# Fitting a minibinder to serine acetyltransferase

This site on serine acetyltransferase from Flavobacteriaceae poses a mixed chemical problem. Valines and isoleucines lie among arginines, lysines and exposed loop backbone, so a binder has to cover nonpolar surface without stranding the polar groups beside it. Every structure and every effect on binding here is a computed prediction, not a measurement.

Target sequence: MLISQIIKAAKQNSNFKGKIVVCNYVFMRYFRIRMNNIFTKILFSPVIILYKFITDFLLKCEIPASTVIGEGLVIHHATGLVLNNKVVVGKNVTLKHNTTIGNKESLEGEDLGSPVIGNNVLIGPHSIIIGPIIIGDNAIIGAGSVVVKDVLPYTVVAGNPAKVIHILNKK

Starting 69-residue minibinder: MSIIERILEFFKKVDPDDGEFFQSFLDDGVEIDDELQELIDKADNEEDIDDNYNDMMFYIRLELYKKKQ

The predicted pose of the binder on its target:
């Protein structure tokens, strides 16, 4: 299971940094999910710490081990990716560099929630996706977009703030 | 203990926030559709909740958000 998942992740990512980031996430998430009692939490904590060191410090991207990401993740260039730990990502999503997907806070500092990214979504470089919103299945987020509202399935958005620029044909 | 209760306790042990998400999903009476039911059945038949964790949590979080709208 673990080895086959890592091999699949490596084959799906042609970019070298993408291979490293996604395979490292798959490896680390395997252990993170199994930290379900005091013994495994102590035993696996050094592995989580090493993961954070490699991703945050060496690869300069932040994808917490606690972030829920579906299979088929593709990362191009990796540098500058920042995901909040409560972001949820569906299957077969493509992420490009310098993209932030994060929570929204109230003026009083209350966490208002984090995005849910649907399946088969393409997220262009330099994108900012913030708050308790849904990015619908098969949506495309244009490069440099600031997305603060829901995006319907099969919809291309771009700009700051992002607005619909195209509707894709459904199948 | 039912499979639903086992899954809830598993989420709580791994990540309290994930446990709260699933608890809210259950408390709100969100209907378990065919896709989530299939994931639950895999966990029960294989007794392997951890392999389906991400897929279940994705579905739970998505449906919770839809309900709030």
């Amino acid at each position: 299971m673990l080895i086959s998942q890592i091999i699949k992740a490596a084959k799906q990512n042609s970019n070298f940094k993408g291979k490293i980031v996604v395979c490292n996430y798959v490896f680390m998430r395997y252990f993170r999910i199994r930290m379900n009692n005091i013994f495994t939490k102590i035993l696996f904590s050094p592995v989580i710490i090493l993961y954070k060191f490699i991703t945050d410090f060496l690869l300069k991207c932040e994808i917490p081990a606690s972030t829920v990401i579906g299979e088929g993740l593709v990362i191009h260039h990796a540098t500058g990716l920042v995901l909040n730990n409560k972001v949820v990502v569906g299957k077969n999503v493509t992420l490009k560099h310098n993209t932030t997907i994060g929570n929204k806070e109230s003026l009083e500092g209350e966490d208002l929630g984090s995005p849910v990214i649907g399946n088969n979504v393409l997220i262009g470089p330099h994108s900012i996706i913030i708050g308790p919103i849904i990015i619908g299945d098969n949506a495309i987020i244009g490069a440099g977009s600031v997305v603060v509202k829901d995006v319907l399935p099969y919809t291309v958005v771009a700009g700051n703030p992002a607005k619909v620029i195209h509707i894709l044909n459904k199948k | 203990m039912s499979i639903i209760e086992r899954i809830l306790e598993f989420f709580k042990k791994v990540d309290p926030d994930d446990g709260e998400f699933f608890q809210s999903f259950l408390d709100d009476g969100v209907e378990i559709d065919d896709e989530l039911q299939e994931l639950i059945d895999k966990a029960d038949n294989e007794e392997d909740i951890d392999d389906n964790y991400n897929d279940m949590m994705f579905y739970i979080r998505l449906e919770l958000y839809k309900k709030k709208q």

Each mutant is made from the incumbent, the best design so far, and compared with it.

## 1. Tryptophan in place of Met57

Met57, in the binder's fourth helix, rests against target Val68. Computed binding goes down sharply, and the mutant has no reliable pose. The rigid indole is probably too bulky for a space that flexible methionine fits.

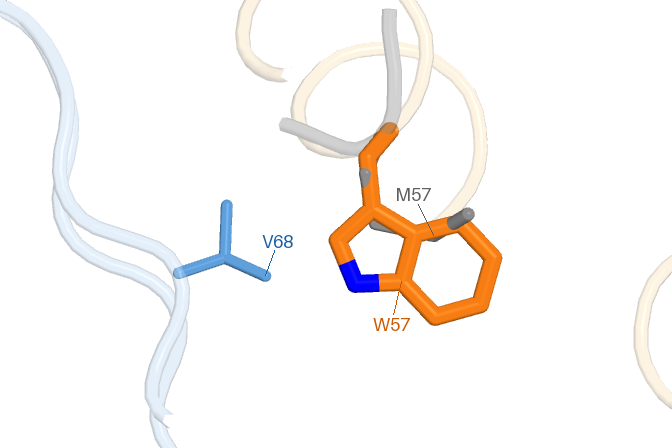
Tryptophan (orange) in place of Met57 (gray), with target Val68 (blue). Each close-up shows one of several predicted models, with close polar atoms joined by dashes; the text follows the consensus of the predictions, so the two can differ.

## 2. Glutamine in place of Asn54

Asn54, in the same helix, touches target Val68 and hydrogen-bonds to Arg29 and the Ile69 backbone. Predicted affinity falls steeply. No dependable complex emerges, perhaps because the extra methylene carries the amide past its partners.

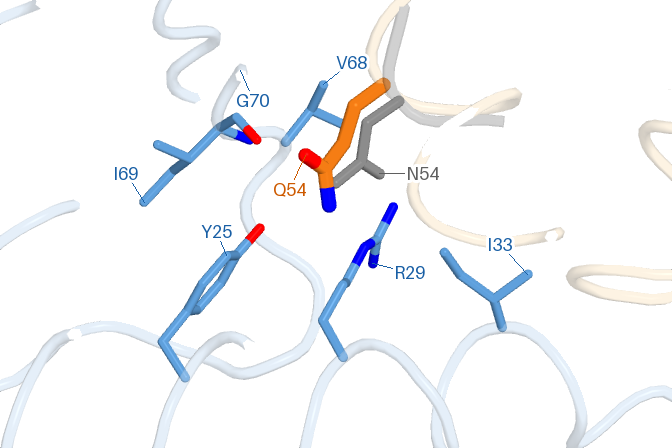
Glutamine in place of Asn54, overlaid on the incumbent's pose, with target Arg29, Val68 and Ile69.

## 3. Leucine in place of Tyr65

Late in the fourth helix, Tyr65 contacts target Pro132, Ile133, Ile134 and Asp150, hydrogen-bonding to Asp150 and the Pro132 backbone. The modelled interface improves, and this mutant becomes the incumbent. Leucine gives up both hydrogen bonds but keeps the three nonpolar neighbors and adds Val116. An aliphatic side chain seems to suit this patch, possibly because it has no hydroxyl to strip of water.

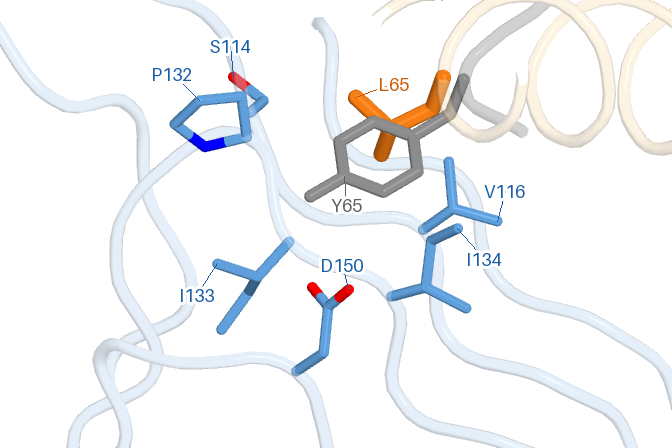
Leucine in place of Tyr65, with target Val116, Pro132, Ile133, Ile134 and Asp150.

## 4. Serine in place of Asp55

Asp55, in the fourth helix, forms a salt bridge with target Lys91. Computed binding holds about level, so the incumbent stays. Serine only grazes Lys91, while binder Val14 gains a backbone hydrogen bond to target Arg32. The bridge may be worth little, or the new bond may offset its loss.

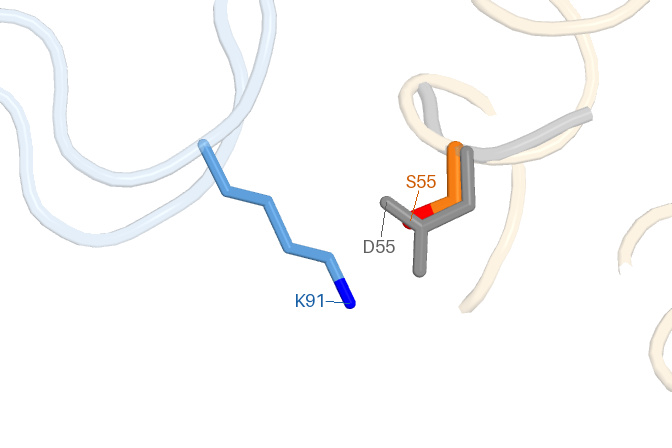
Serine in place of Asp55, with target Lys91.

## 5. Glutamate in place of Leu62

Leu62, in the fourth helix, lies against target Val116 and Ile134. The mutant is predicted to bind far worse and cannot be placed with confidence. In this incumbent, desolvating a carboxylate beside nonpolar residues may cost more than the other contacts can repay.

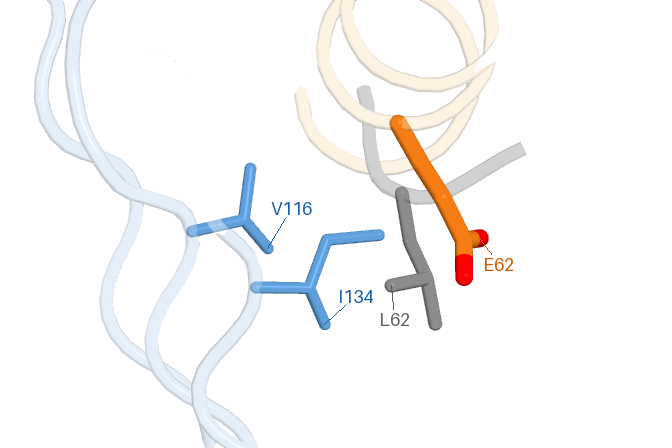
Glutamate in place of Leu62, with target Val116 and Ile134.

## 6. Methionine in place of Lys68

Lys68 ends the fourth helix and only brushes target Leu112. The modelled interface deteriorates badly, leaving no trustworthy pose. So faint a contact does not explain the loss.

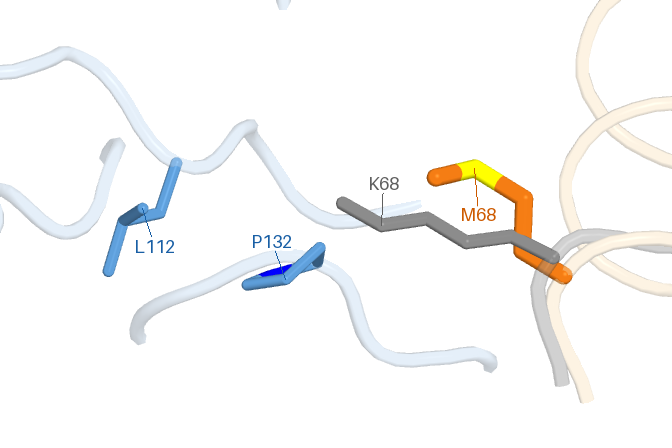
Methionine in place of Lys68, overlaid on the incumbent's pose, with target Leu112 and Pro132.

## 7. Tryptophan in place of Arg61

From the fourth helix, Arg61 hydrogen-bonds to the backbone of target Lys86 and leans on Val88. The mutation is predicted to weaken binding greatly, and the binder's position becomes uncertain. A broad ring probably cannot copy arginine's slender reach to the backbone.

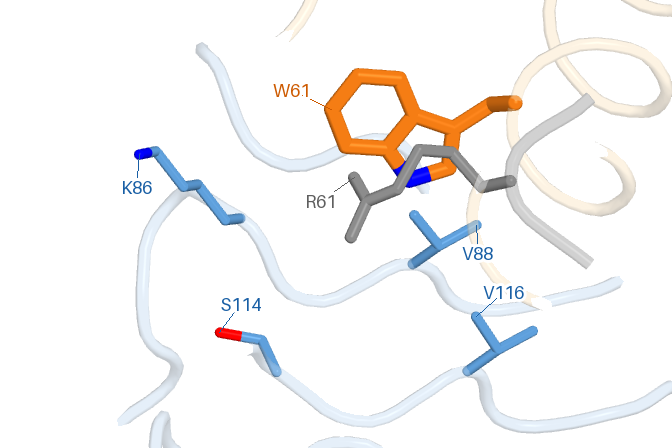
Tryptophan in place of Arg61, overlaid on the incumbent's pose, with target Lys86 and Val88.

## 8. Tryptophan in place of Val14

Val14, in the first helix, nestles against target Ile33 and Asn36. Predicted affinity falls a long way. No convincing complex forms, which suggests that the larger side chain crowds this edge of the site.

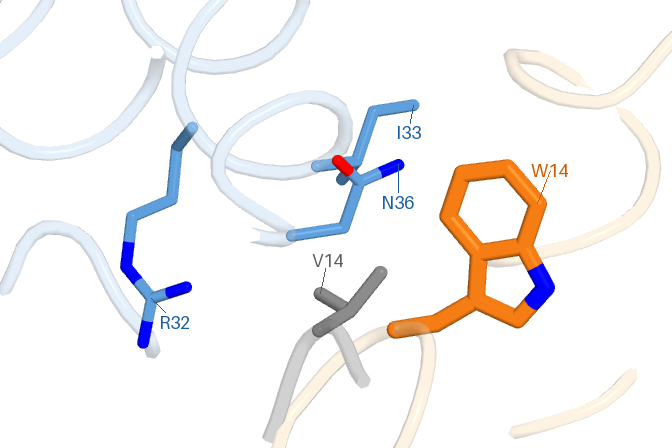
Tryptophan in place of Val14, with target Arg32, Ile33 and Asn36.

## 9. Glutamine in place of Asp55

A longer, neutral amide replaces the aspartate paired with target Lys91. Computed binding goes down heavily, with no settled pose. Serine removes the same charge at no clear cost, so glutamine's length is the likelier cause.

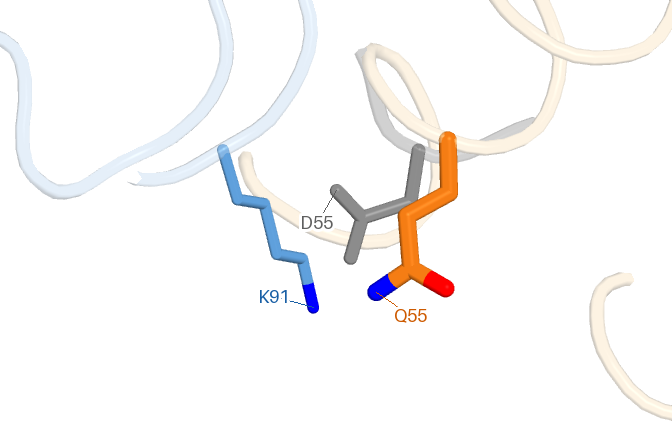
Glutamine in place of Asp55, with target Lys91.

## 10. Leucine in place of Tyr53

Tyr53, in the fourth helix, sits against target Arg29 and Ile33. This mutant is predicted to bind much worse, and its placement is unreliable. Branched leucine may lack the reach and flat face that the ring offers these residues.

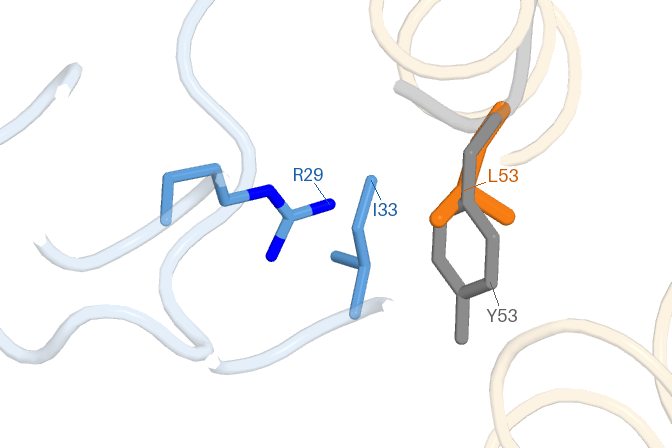
Leucine in place of Tyr53, with target Arg29 and Ile33.

## 11. Glutamate in place of Asp17, serine in place of Asp33

Asp17, in the second helix, touches target Lys86 and forms a salt bridge with it; binder Asp33, in a loop, has no lasting target contact. Predicted affinity rises, and both mutations are carried forward. Glu17 keeps the same contacts, and Ser33 makes none consistently. The contacts do not explain the gain, and neither mutation can be credited alone.

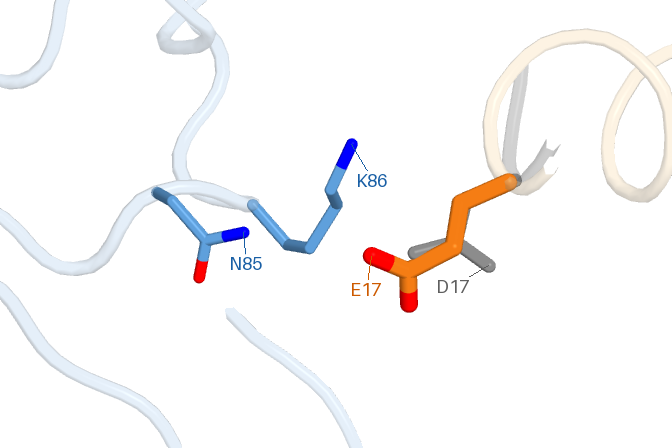
Glutamate in place of Asp17, with target Asn85 and Lys86.

## 12. Alanine in place of Asp50

Asp50, early in the fourth helix, contacts target Ile33 and Arg34, forming a salt bridge with the latter. The mutation is predicted to strengthen binding and joins the incumbent. Alanine still touches Arg34, which now pairs with binder Glu47. Binder Val14 gains a backbone hydrogen bond to target Arg32, binder Asn54 settles against target Arg29, and binder Phe10 leaves target Ile33. The smaller residue may allow closer seating while a neighboring acid takes over the charge pairing.

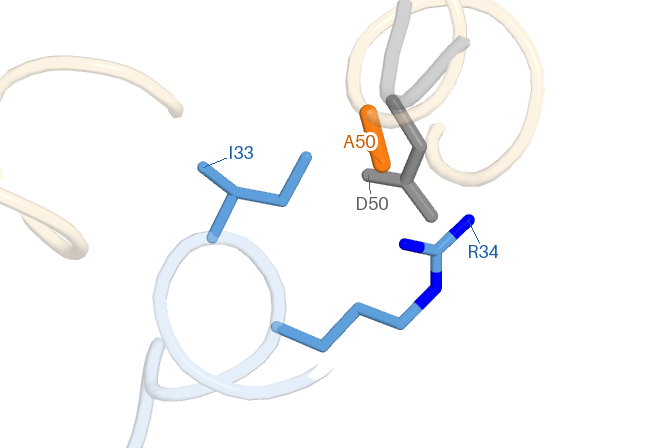
Alanine in place of Asp50, with target Ile33 and Arg34.

## 13. Methionine in place of Gln69

The binder's terminal Gln69 hydrogen-bonds to target Asp150 and the Pro132 backbone. Predicted affinity is essentially unchanged, and glutamine stays. Methionine lies against target Ile134 and Asp150, apparently an even trade of hydrogen bonds for packing.

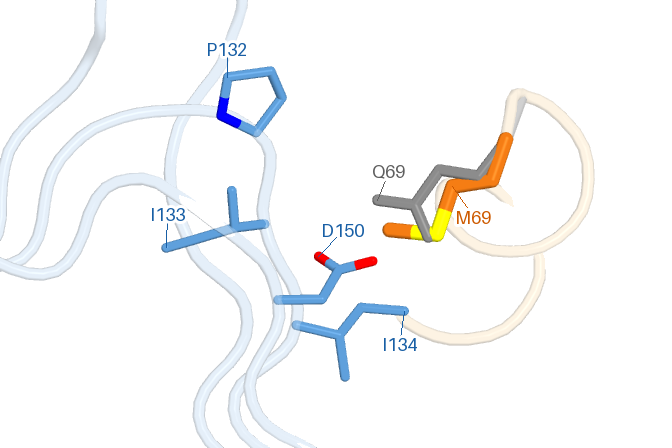
Methionine in place of Gln69, with target Pro132, Ile134 and Asp150.

## 14. Glycine in place of Leu62

This mutation removes a side chain that covers target Val116 and Ile134. Computed binding hardly moves, and leucine is retained. Glycine scarcely reaches either residue. Binder Phe58 trades target Val116 for Asn119, and binder Asn54 stops packing against target Arg29. Leucine's bulk seems dispensable here, perhaps because binder Leu65 covers the same patch.

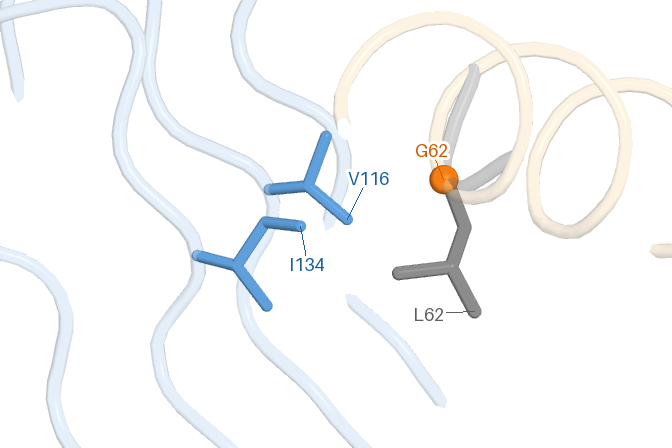
Glycine in place of Leu62, with target Val116 and Ile134.

## 15. Aspartate in place of Glu17

In the incumbent, Glu17 hydrogen-bonds to target Asn85 and forms a salt bridge with Lys86. The reversion is predicted to bind about equally well and is not adopted. Aspartate merely rests against Lys86, suggesting that those polar contacts add little in this design.

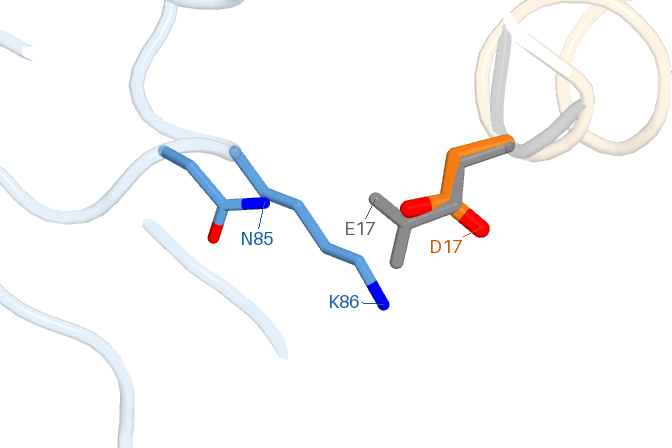
Aspartate in place of Glu17, with target Asn85 and Lys86.

## 16. Tyrosine in place of Phe58, glutamate in place of Leu62

Midway along the fourth helix, Phe58 spans target Val88, Val89, Gly90, Val116 and Gly118, while Leu62 meets target Val116 and Ile134. Computed binding stays about the same, and the incumbent stands. Tyr58 keeps the ring's contacts; Glu62 touches Val116 but sits near the like-charged target Asp137. Binder Phe10 and Glu46 gain contacts with target Asn36. Glutamate's milder effect than in mutant 5 could reflect the tyrosine or the mutations adopted since.

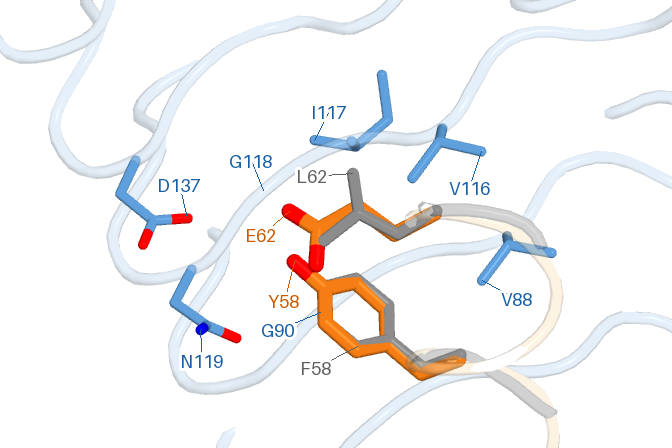
Tyrosine in place of Phe58 and glutamate in place of Leu62, with target Val88, Gly90, Val116 and Asp137.

## What this target wants from a binder

The best design is mutant 12, which carries Glu17, Ser33, Ala50 and Leu65 and is predicted to bind far better than the start, with a confidently modelled interface.

Final sequence: MSIIERILEFFKKVDPEDGEFFQSFLDDGVEISDELQELIDKADNEEDIADNYNDMMFYIRLELLKKKQ

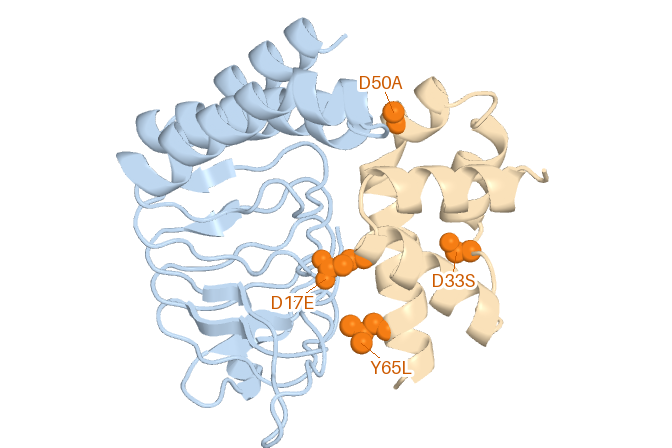
The final complex, with the target pale blue, the binder pale orange and side chains that differ from the start as orange spheres.

The predictions favor an interface carried by the binder's fourth helix. Its nonpolar contacts come from aromatic rings at 53 and 58, flexible methionine at 57 and leucine at 65. Asn54 and Arg61 reach the target's loop backbone, and compact Val14 contributes from the first helix.

Around this core, binder Asp15, Glu17, Glu47, Asp51 and Asp55 meet the target's positive charges, although not every salt bridge seems necessary: alanine is favored at 50, and serine is tolerated at 55. Positions 17 and 69 allow some variation, as does 62 in the final design.

The predictions argue against tryptophan at 14, 57 or 61, glutamine at 54 or 55, leucine at 53 and, for unclear reasons, methionine at 68. Glutamate at 62 is a risk whose computed cost depends on the rest of the binder.